# Nanobody design against a STAS/SEC14 domain-containing protein

The target was a STAS/SEC14 domain-containing protein from Gammaproteobacteria.

Target sequence: MPRLGFAEYHLIEENIVHFITGEGAKLDIEQANTCLDVYRQLDRPLGILVDRSNAYSSSLEFIMMIAELKQIKALAVYVPNQRSAKVADSQKLFFPIPFQYFYEKDEAINWIKQHLD

Starting nanobody, numbered sequentially along the chain: QVQLQESGGGLEQPGGSLRLSCATSGVVPNLLMTGWYRQAPGKQRELVATFILGPVILYADFVEGRFTISRDNAKNTVYLQMNGLRPEDTAVYYCHAKVYDESRDRKVNYWGQGTQVTVSS

Computed backbone of the complex, before any changes:
Amino acid sequence: MPRLGFAEYHLIEENIVHFITGEGAKLDIEQANTCLDVYRQLDRPLGILVDRSNAYSSSLEFIMMIAELKQIKALAVYVPNQRSAKVADSQKLFFPIPFQYFYEKDEAINWIKQHLD
Amino acid sequence: QVQLQESGGGLEQPGGSLRLSCATSGVVPNLLMTGWYRQAPGKQRELVATFILGPVILYADFVEGRFTISRDNAKNTVYLQMNGLRPEDTAVYYCHAKVYDESRDRKVNYWGQGTQVTVSS
């Protein structure tokens, strides 16, 4: 059974994508292209909630490709612990858009809504 | 041209189940999305579940694991298994396909006629 399952995508209120990585996923250029292609099919400005409940890795190339997509208006990172928070904080500088980590999903979602038109 | 034929709607009680089916007219080249939207009275049409770019699946957050999208490529049919139905799931459910039309260099959306799902106590 073929599967391209490095992540799950859940749509919140039509304009927020909850991006949930699989355990041990490795996010590189190919995964970035998949994400960009998925988001573009939705045909509207989006907020992204990145869920870091599972361990995964991402390349600098992945981060930069996501950061360049103008369709994304805000990116919140849900982190389960301080180690994951430190990683998110280090990545903040690559994003020209609102970018913040949160320990609570509801807070992240509310913050994203403040940045959507 | 893509033609979508839906079936499986009906009346259910809370907690019940329904299985929606959507047959397409043969193999659809350049299929970008295929899945299900719904529209309740007075509300905008909203995504429920869809395949995007082949095997990628996107669910609306309100699905909360109760619905499962699947497909049978041999039958060119997409299914929505709806479990744990709630009154708020009452809506017309539409089969949807989004296709890249190479001859016109644009994306085109196709919709079925809709099938009513009613959940009442």

All structures and binding effects described here were inferred by computation, not observed.

1. The first mutant combined V56I and I57Q in the binder's CDR2. V56 had packed on target Y9, which I57 only grazed. There was reason to expect stronger binding from the pair, and it became the baseline. I56 reached target V38 as well as Y9, while Q57 stayed peripheral. The extra methyl group may have filled space between the target's strand and helix, though neither mutation was tested alone.

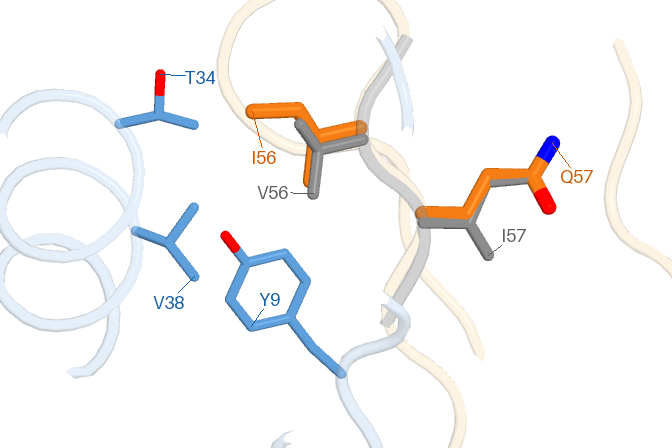
V56I and I57Q near target Y9, T34 and V38, with old side chains in gray, new ones in orange and target residues in blue. These views use one predicted model apiece and draw its polar contacts as dashes; the text follows the consensus of the predictions, so the two can differ.

2. I56V was paired with R106E in CDR3. I56 had rested on target Y9 and V38, and R106 had no lasting contact. Predicted recognition of the target was poorer than in the baseline, so both were dropped. V56 kept both partners, E106 found none, and binder L32 settled onto target Q41. These contacts did not explain the loss.

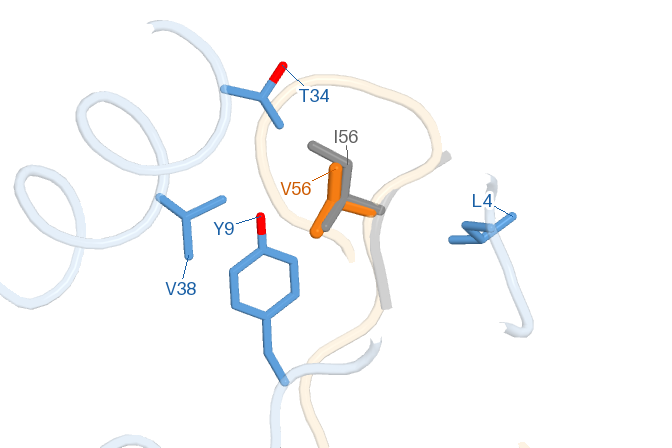
I56V with target L4, Y9, T34 and V38.

3. This mutant carried L32E in CDR1 and I52Y, L58V and Y59Q in CDR2. L32 had brushed target Q41, I52 had packed on V38 and Q41, and L58 on Y9, L11 and L42. The backbone of Y59 had hydrogen-bonded to those of target Y9 and L11. The set was predicted to weaken binding greatly and was discarded. No reliable complex emerged. Enlarging one packing residue while shortening another may have spoiled the fit.

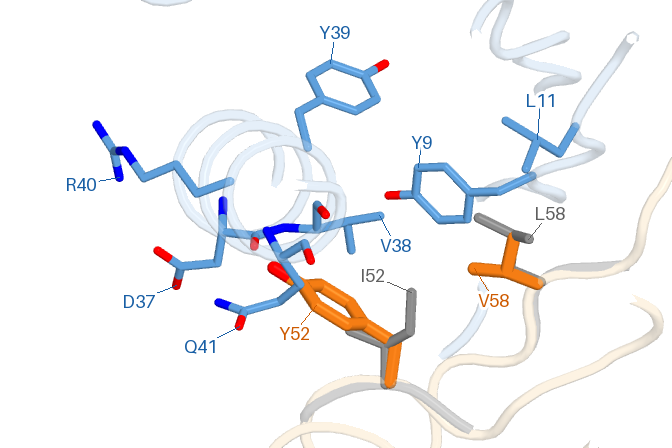
I52Y and L58V laid onto the baseline pose, with target Y9, L11, V38 and Q41.

4. L53F, P55Q, I56R and L58V all fell in CDR2. L53 had lain against target D37 and Q41, P55 had skimmed L4, and I56 and L58 had covered the patch around Y9. The complex was expected to form far less readily, and the baseline stood. The binder could not be placed with confidence. A charge at position 56 and a shorter side chain at 58 were both plausible liabilities on a largely nonpolar surface.

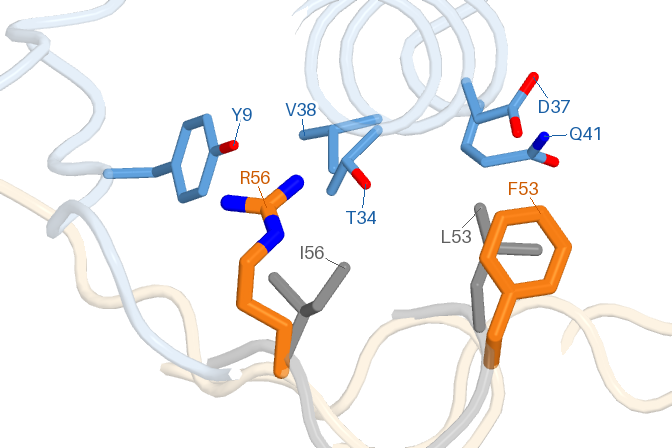
I56R and L53F laid onto the baseline pose, with target Y9, T34, D37, V38 and Q41.

5. L53K came with S103N in CDR3. L53 had packed on target D37 and Q41, while S103 had no steady partner. The substitutions enhanced predicted affinity, and both were carried forward. K53 still packed on D37 and added a salt bridge to it, binder I56 gained target T34, and N103 stayed free. Lysine offers a hydrocarbon stem with a positive tip, which probably suited the acidic helix residue better than leucine did.

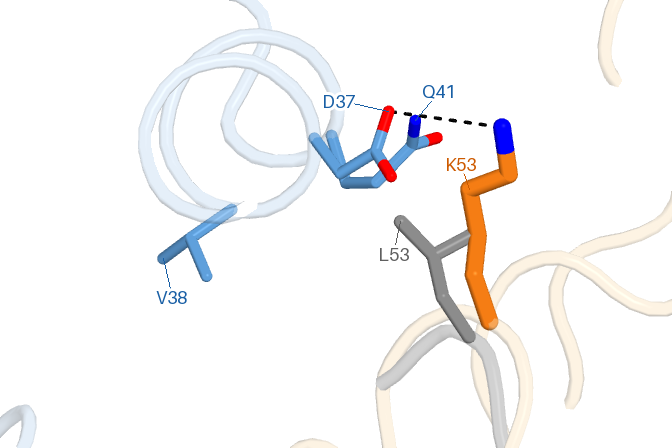
L53K with target D37, V38 and Q41.

6. L58M was combined with K98H in CDR3. L58 had contacted target Y9, H10, L11 and L42. K98 had made a hydrogen bond to the backbone of target Q41 and a salt bridge with D43. If tested, the mutant was expected to come out behind the baseline, and it was not kept. M58 exchanged target H10 for V17, H98 scarcely reached Q41 or D43, and binder K53 picked up Q41. Histidine, shorter and mostly neutral, probably could not replace lysine's polar contacts, though the altered packing may also have mattered.

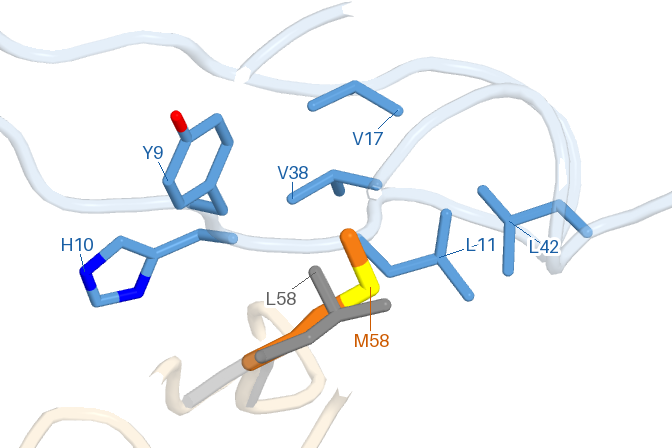
L58M with target Y9, H10, L11, V17, V38 and L42.

7. P55R and Q57I in CDR2 joined V99I and K107D in CDR3. P55 and V99 had lacked stable contacts, and Q57 had packed on target L4. K107 had bonded to the backbone of target R40 and formed a salt bridge with D43. There were grounds to expect stronger binding, and all four entered the baseline. R55 gave target D37 a second salt bridge. I57 only grazed Y9, D107 only grazed Q41, and I99 made no steady contact. Binder K98 lost its bridge to D43 but gained another hydrogen bond to Q41. The new bonds may have outweighed those lost, but no single mutation could be credited.

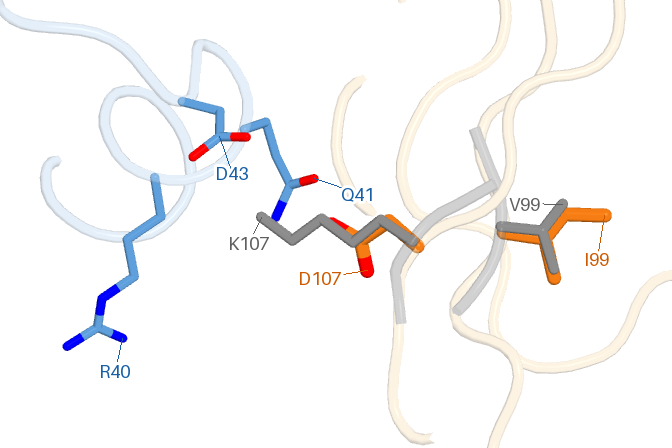
K107D and V99I with target R40, Q41 and D43.

8. The mutations were L32I, I52S, R55Y and Y59S. L32 had packed on target Q41, I52 on V38 and Q41, and R55 had paired with D37. Y59 had supplied backbone bonds to target Y9 and L11. Modelled recognition was much poorer than in the baseline, which was retained. No dependable pose was found. Serine at 52 would have given up nonpolar packing, and tyrosine at 55 a charge pair, but their effects could not be separated.

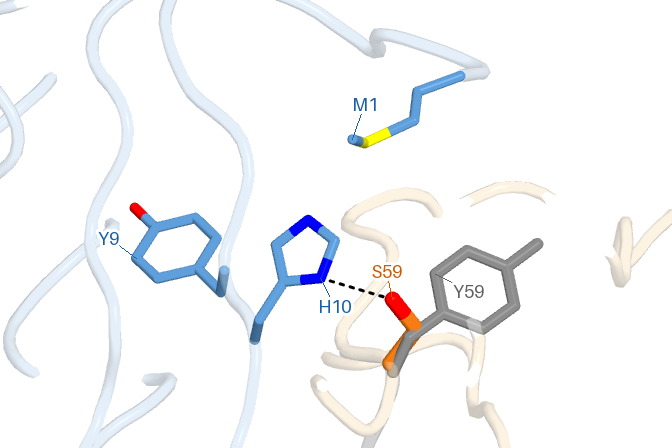
Y59S with target M1, Y9 and H10.

9. K53L and R55G replaced the two CDR2 residues that had formed salt bridges with target D37. In the computational screen, they were predicted to weaken binding sharply, and neither was adopted. L53 still packed on D37, while G55 made only glancing contact with target L4. Leaving the aspartate without either positive partner was a likely cause, and glycine may also have loosened the loop.

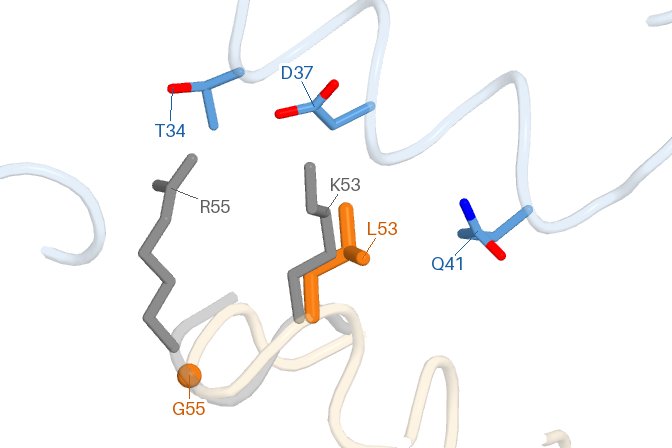
K53L and R55G with target T34, D37 and Q41.

10. K53R was tried with K98H. K53 had packed against and paired with target D37, and K98 had hydrogen-bonded to Q41. The complex was predicted to form much less readily, so the baseline held. The model gave no trustworthy pose. Arginine preserved the charge, which cast some suspicion on H98, also present in mutant 6. A poor fit of the bulkier arginine tip remained possible.

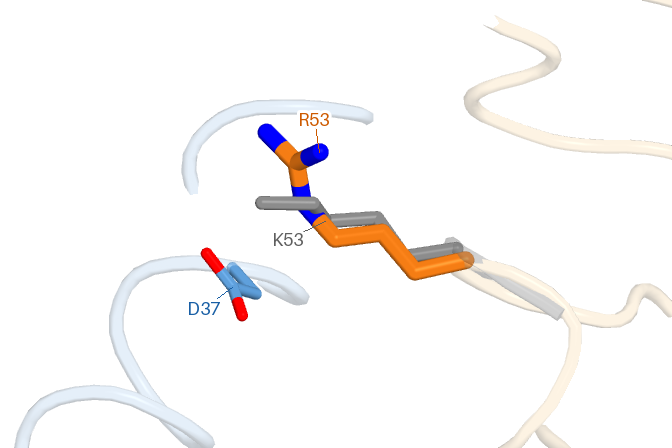
K53R laid onto the baseline pose, with target D37.

11. I52Y and Y59F placed new aromatic side chains in CDR2. I52 had sat on target V38 and Q41, and Y59 had bonded through its backbone to Y9 and L11. The substitutions greatly reduced predicted affinity and were set aside. The binder's position was unresolved. Phenylalanine can make the same backbone bonds as tyrosine, so a large ring crowding the helix at position 52 seemed the likelier problem.

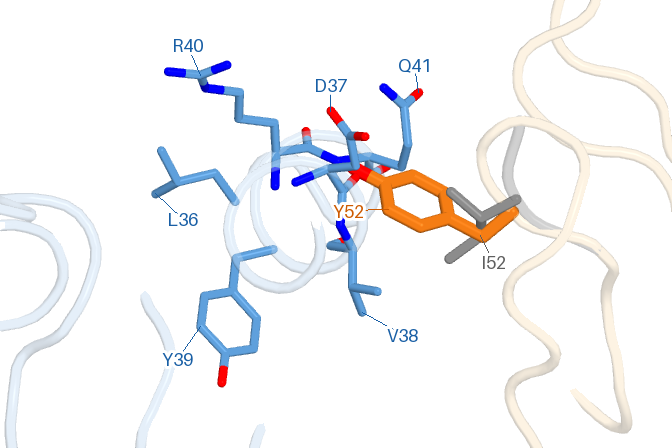
I52Y laid onto the baseline pose, with target D37, V38, R40 and Q41.

12. I56K accompanied L58M. I56 had packed on target Y9, T34 and V38, and L58 on Y9, H10, L11 and L42. In a test, this mutant was expected to finish far behind the baseline, which stayed in place. No convincing complex was obtained. Methionine had still allowed a pose in mutant 6, so the charge at 56 was the stronger suspect, echoing the arginine in mutant 4.

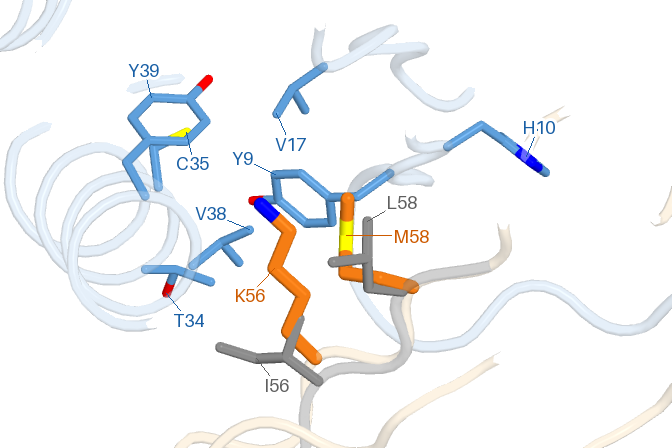
L58M and I56K laid onto the baseline pose, with target Y9, H10, V17, T34 and V38.

13. R55K was paired with I57L. R55 had formed a salt bridge with target D37, and I57 had lightly touched Y9. There was reason to expect binding about as strong as before, and the baseline was left unchanged. K55 held no steady contact, and L57 remained marginal. The second bridge to D37 therefore appeared dispensable, at least with binder K53 present and a positive charge still at 55.

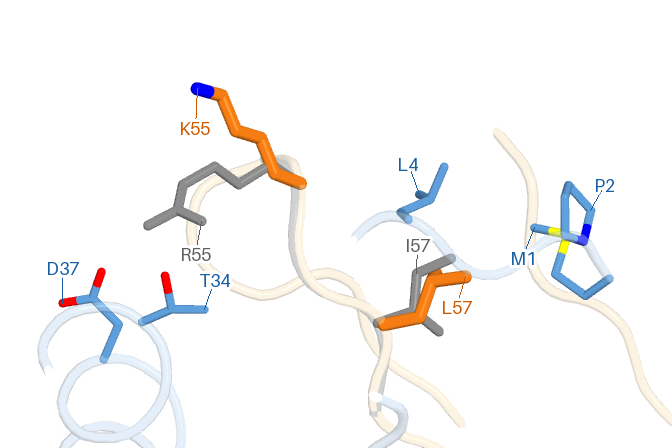
R55K and I57L with target M1, P2, L4, T34 and D37.

14. L32M and L58Q replaced two binder leucines. L32 had leaned on target Q41, and L58 had spanned Y9, H10, L11 and L42. Computed recognition fell far below that of the baseline, and the mutant was dropped. Its pose could not be established. A polar amide probably suited the nonpolar site at 58 poorly, although M32 could have contributed.

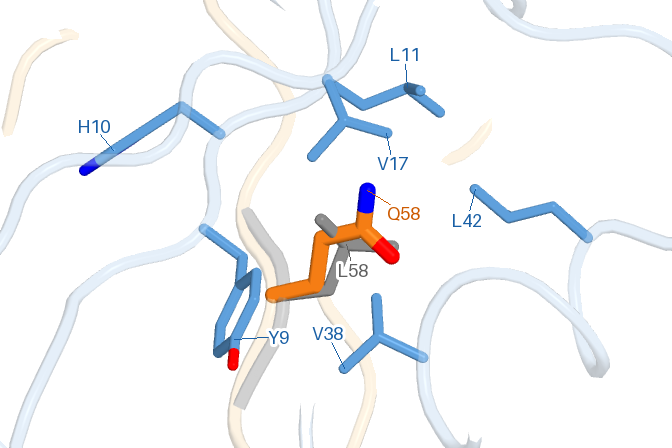
L58Q laid onto the baseline pose, with target Y9, H10, L11, V17, V38 and L42.

15. L32I and I52T changed two binder residues that had packed on target Q41, with I52 also covering V38. The screen predicted a large loss of binding, and neither mutation was kept. No well-defined complex resulted. Threonine is branched like isoleucine but smaller and more polar, so it may have covered V38 inadequately.

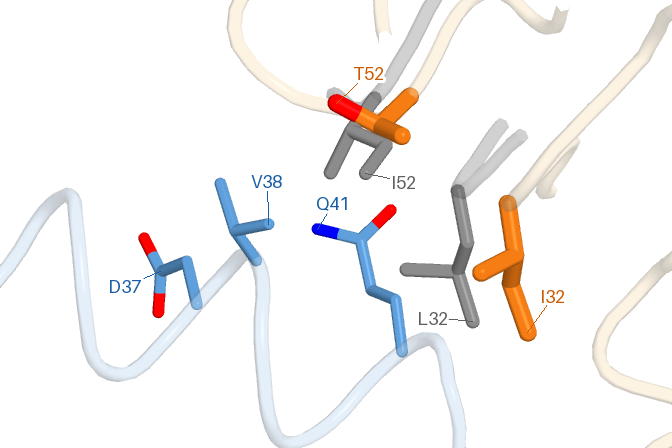
I52T and L32I with target D37, V38 and Q41.

16. This mutant combined M33I in CDR1 with I52L, R55L and K98N. M33 and I52 had packed on target Q41, I52 also on V38. R55 had paired with target D37, and K98 had hydrogen-bonded to Q41. The complex was predicted to form far less readily, and the baseline remained. No pose was credible. Changing three partners of Q41 at once may have been too disruptive, and whether leucine alone would serve at 52 stayed open.

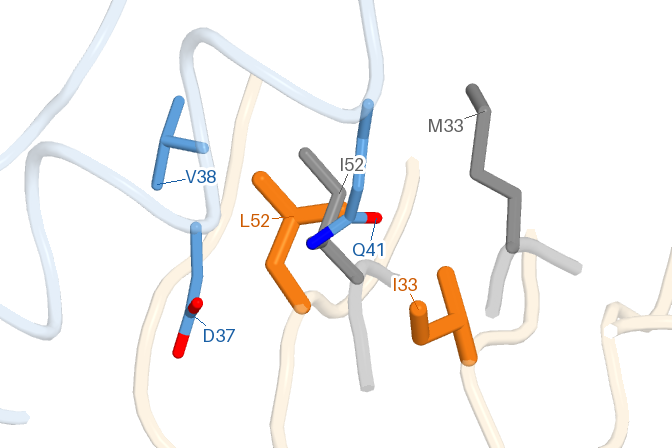
I52L and M33I with target D37, V38 and Q41.

17. K53L and I56V restored two starting residues. K53 had made a salt bridge with target D37, and I56 had packed on Y9, T34 and V38. The substitutions reduced predicted affinity and were not adopted. L53 touched D37 without the charge pair, V56 lost T34, and binder L32 slipped off target Q41. The decline was milder than in mutant 9, perhaps because R55 was still present.

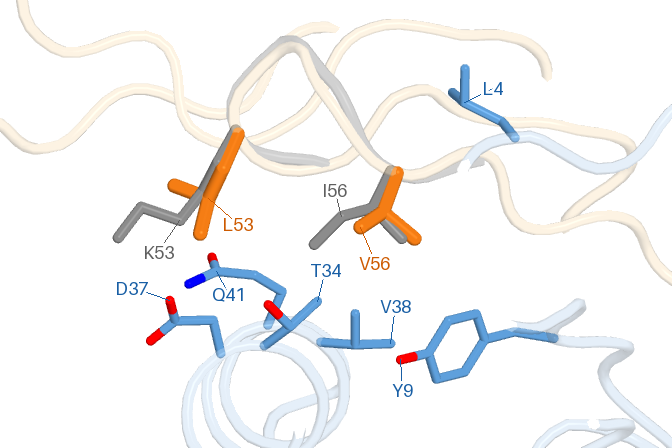
I56V and K53L with target L4, Y9, T34, D37, V38 and Q41.

The best design was mutant 7, which had a confidently modelled interface and was predicted to bind far better than the starting nanobody. It differed from the start by L53K, P55R, V56I, V99I, S103N and K107D, position 57 having returned to isoleucine.

Final sequence: QVQLQESGGGLEQPGGSLRLSCATSGVVPNLLMTGWYRQAPGKQRELVATFIKGRIILYADFVEGRFTISRDNAKNTVYLQMNGLRPEDTAVYYCHAKIYDENRDRDVNYWGQGTQVTVSS

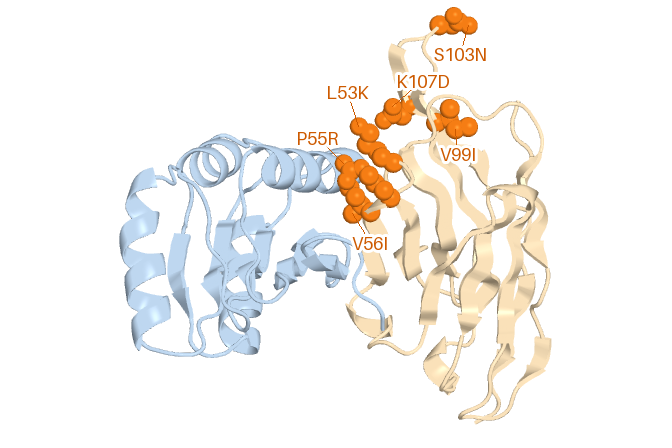
The final complex, with the target in pale blue, the binder in pale orange and side chains that differ from the start as orange spheres.

The predictions favored a binder that gripped both the target's Y9–I12 strand and its T34–L42 helix, chiefly through CDR2. Binder Y59 and framework D61 held the strand by backbone hydrogen bonds, with framework L47 packing on target L11. Medium-sized aliphatic side chains were preferred in between: isoleucine at 52 against target V38 and Q41, isoleucine at 56 against Y9, T34 and V38, and leucine at 58 against Y9, H10, L11 and L42.

On the helix, the models favored a positive partner for target D37, with lysine at 53 appearing more important than arginine at 55. Target Q41 was served by packing from binder L32 and M33 and by hydrogen bonds from K98. Salt bridges to target D43 were not required, and position 57 tolerated several side chains.

The predictions argued against aromatic or small polar residues at 52, positive charge at 56, shorter or polar residues at 58, replacing K98, and leaving target D37 without a positive partner. Every mutant carried several mutations, so these preferences were inferred from combinations.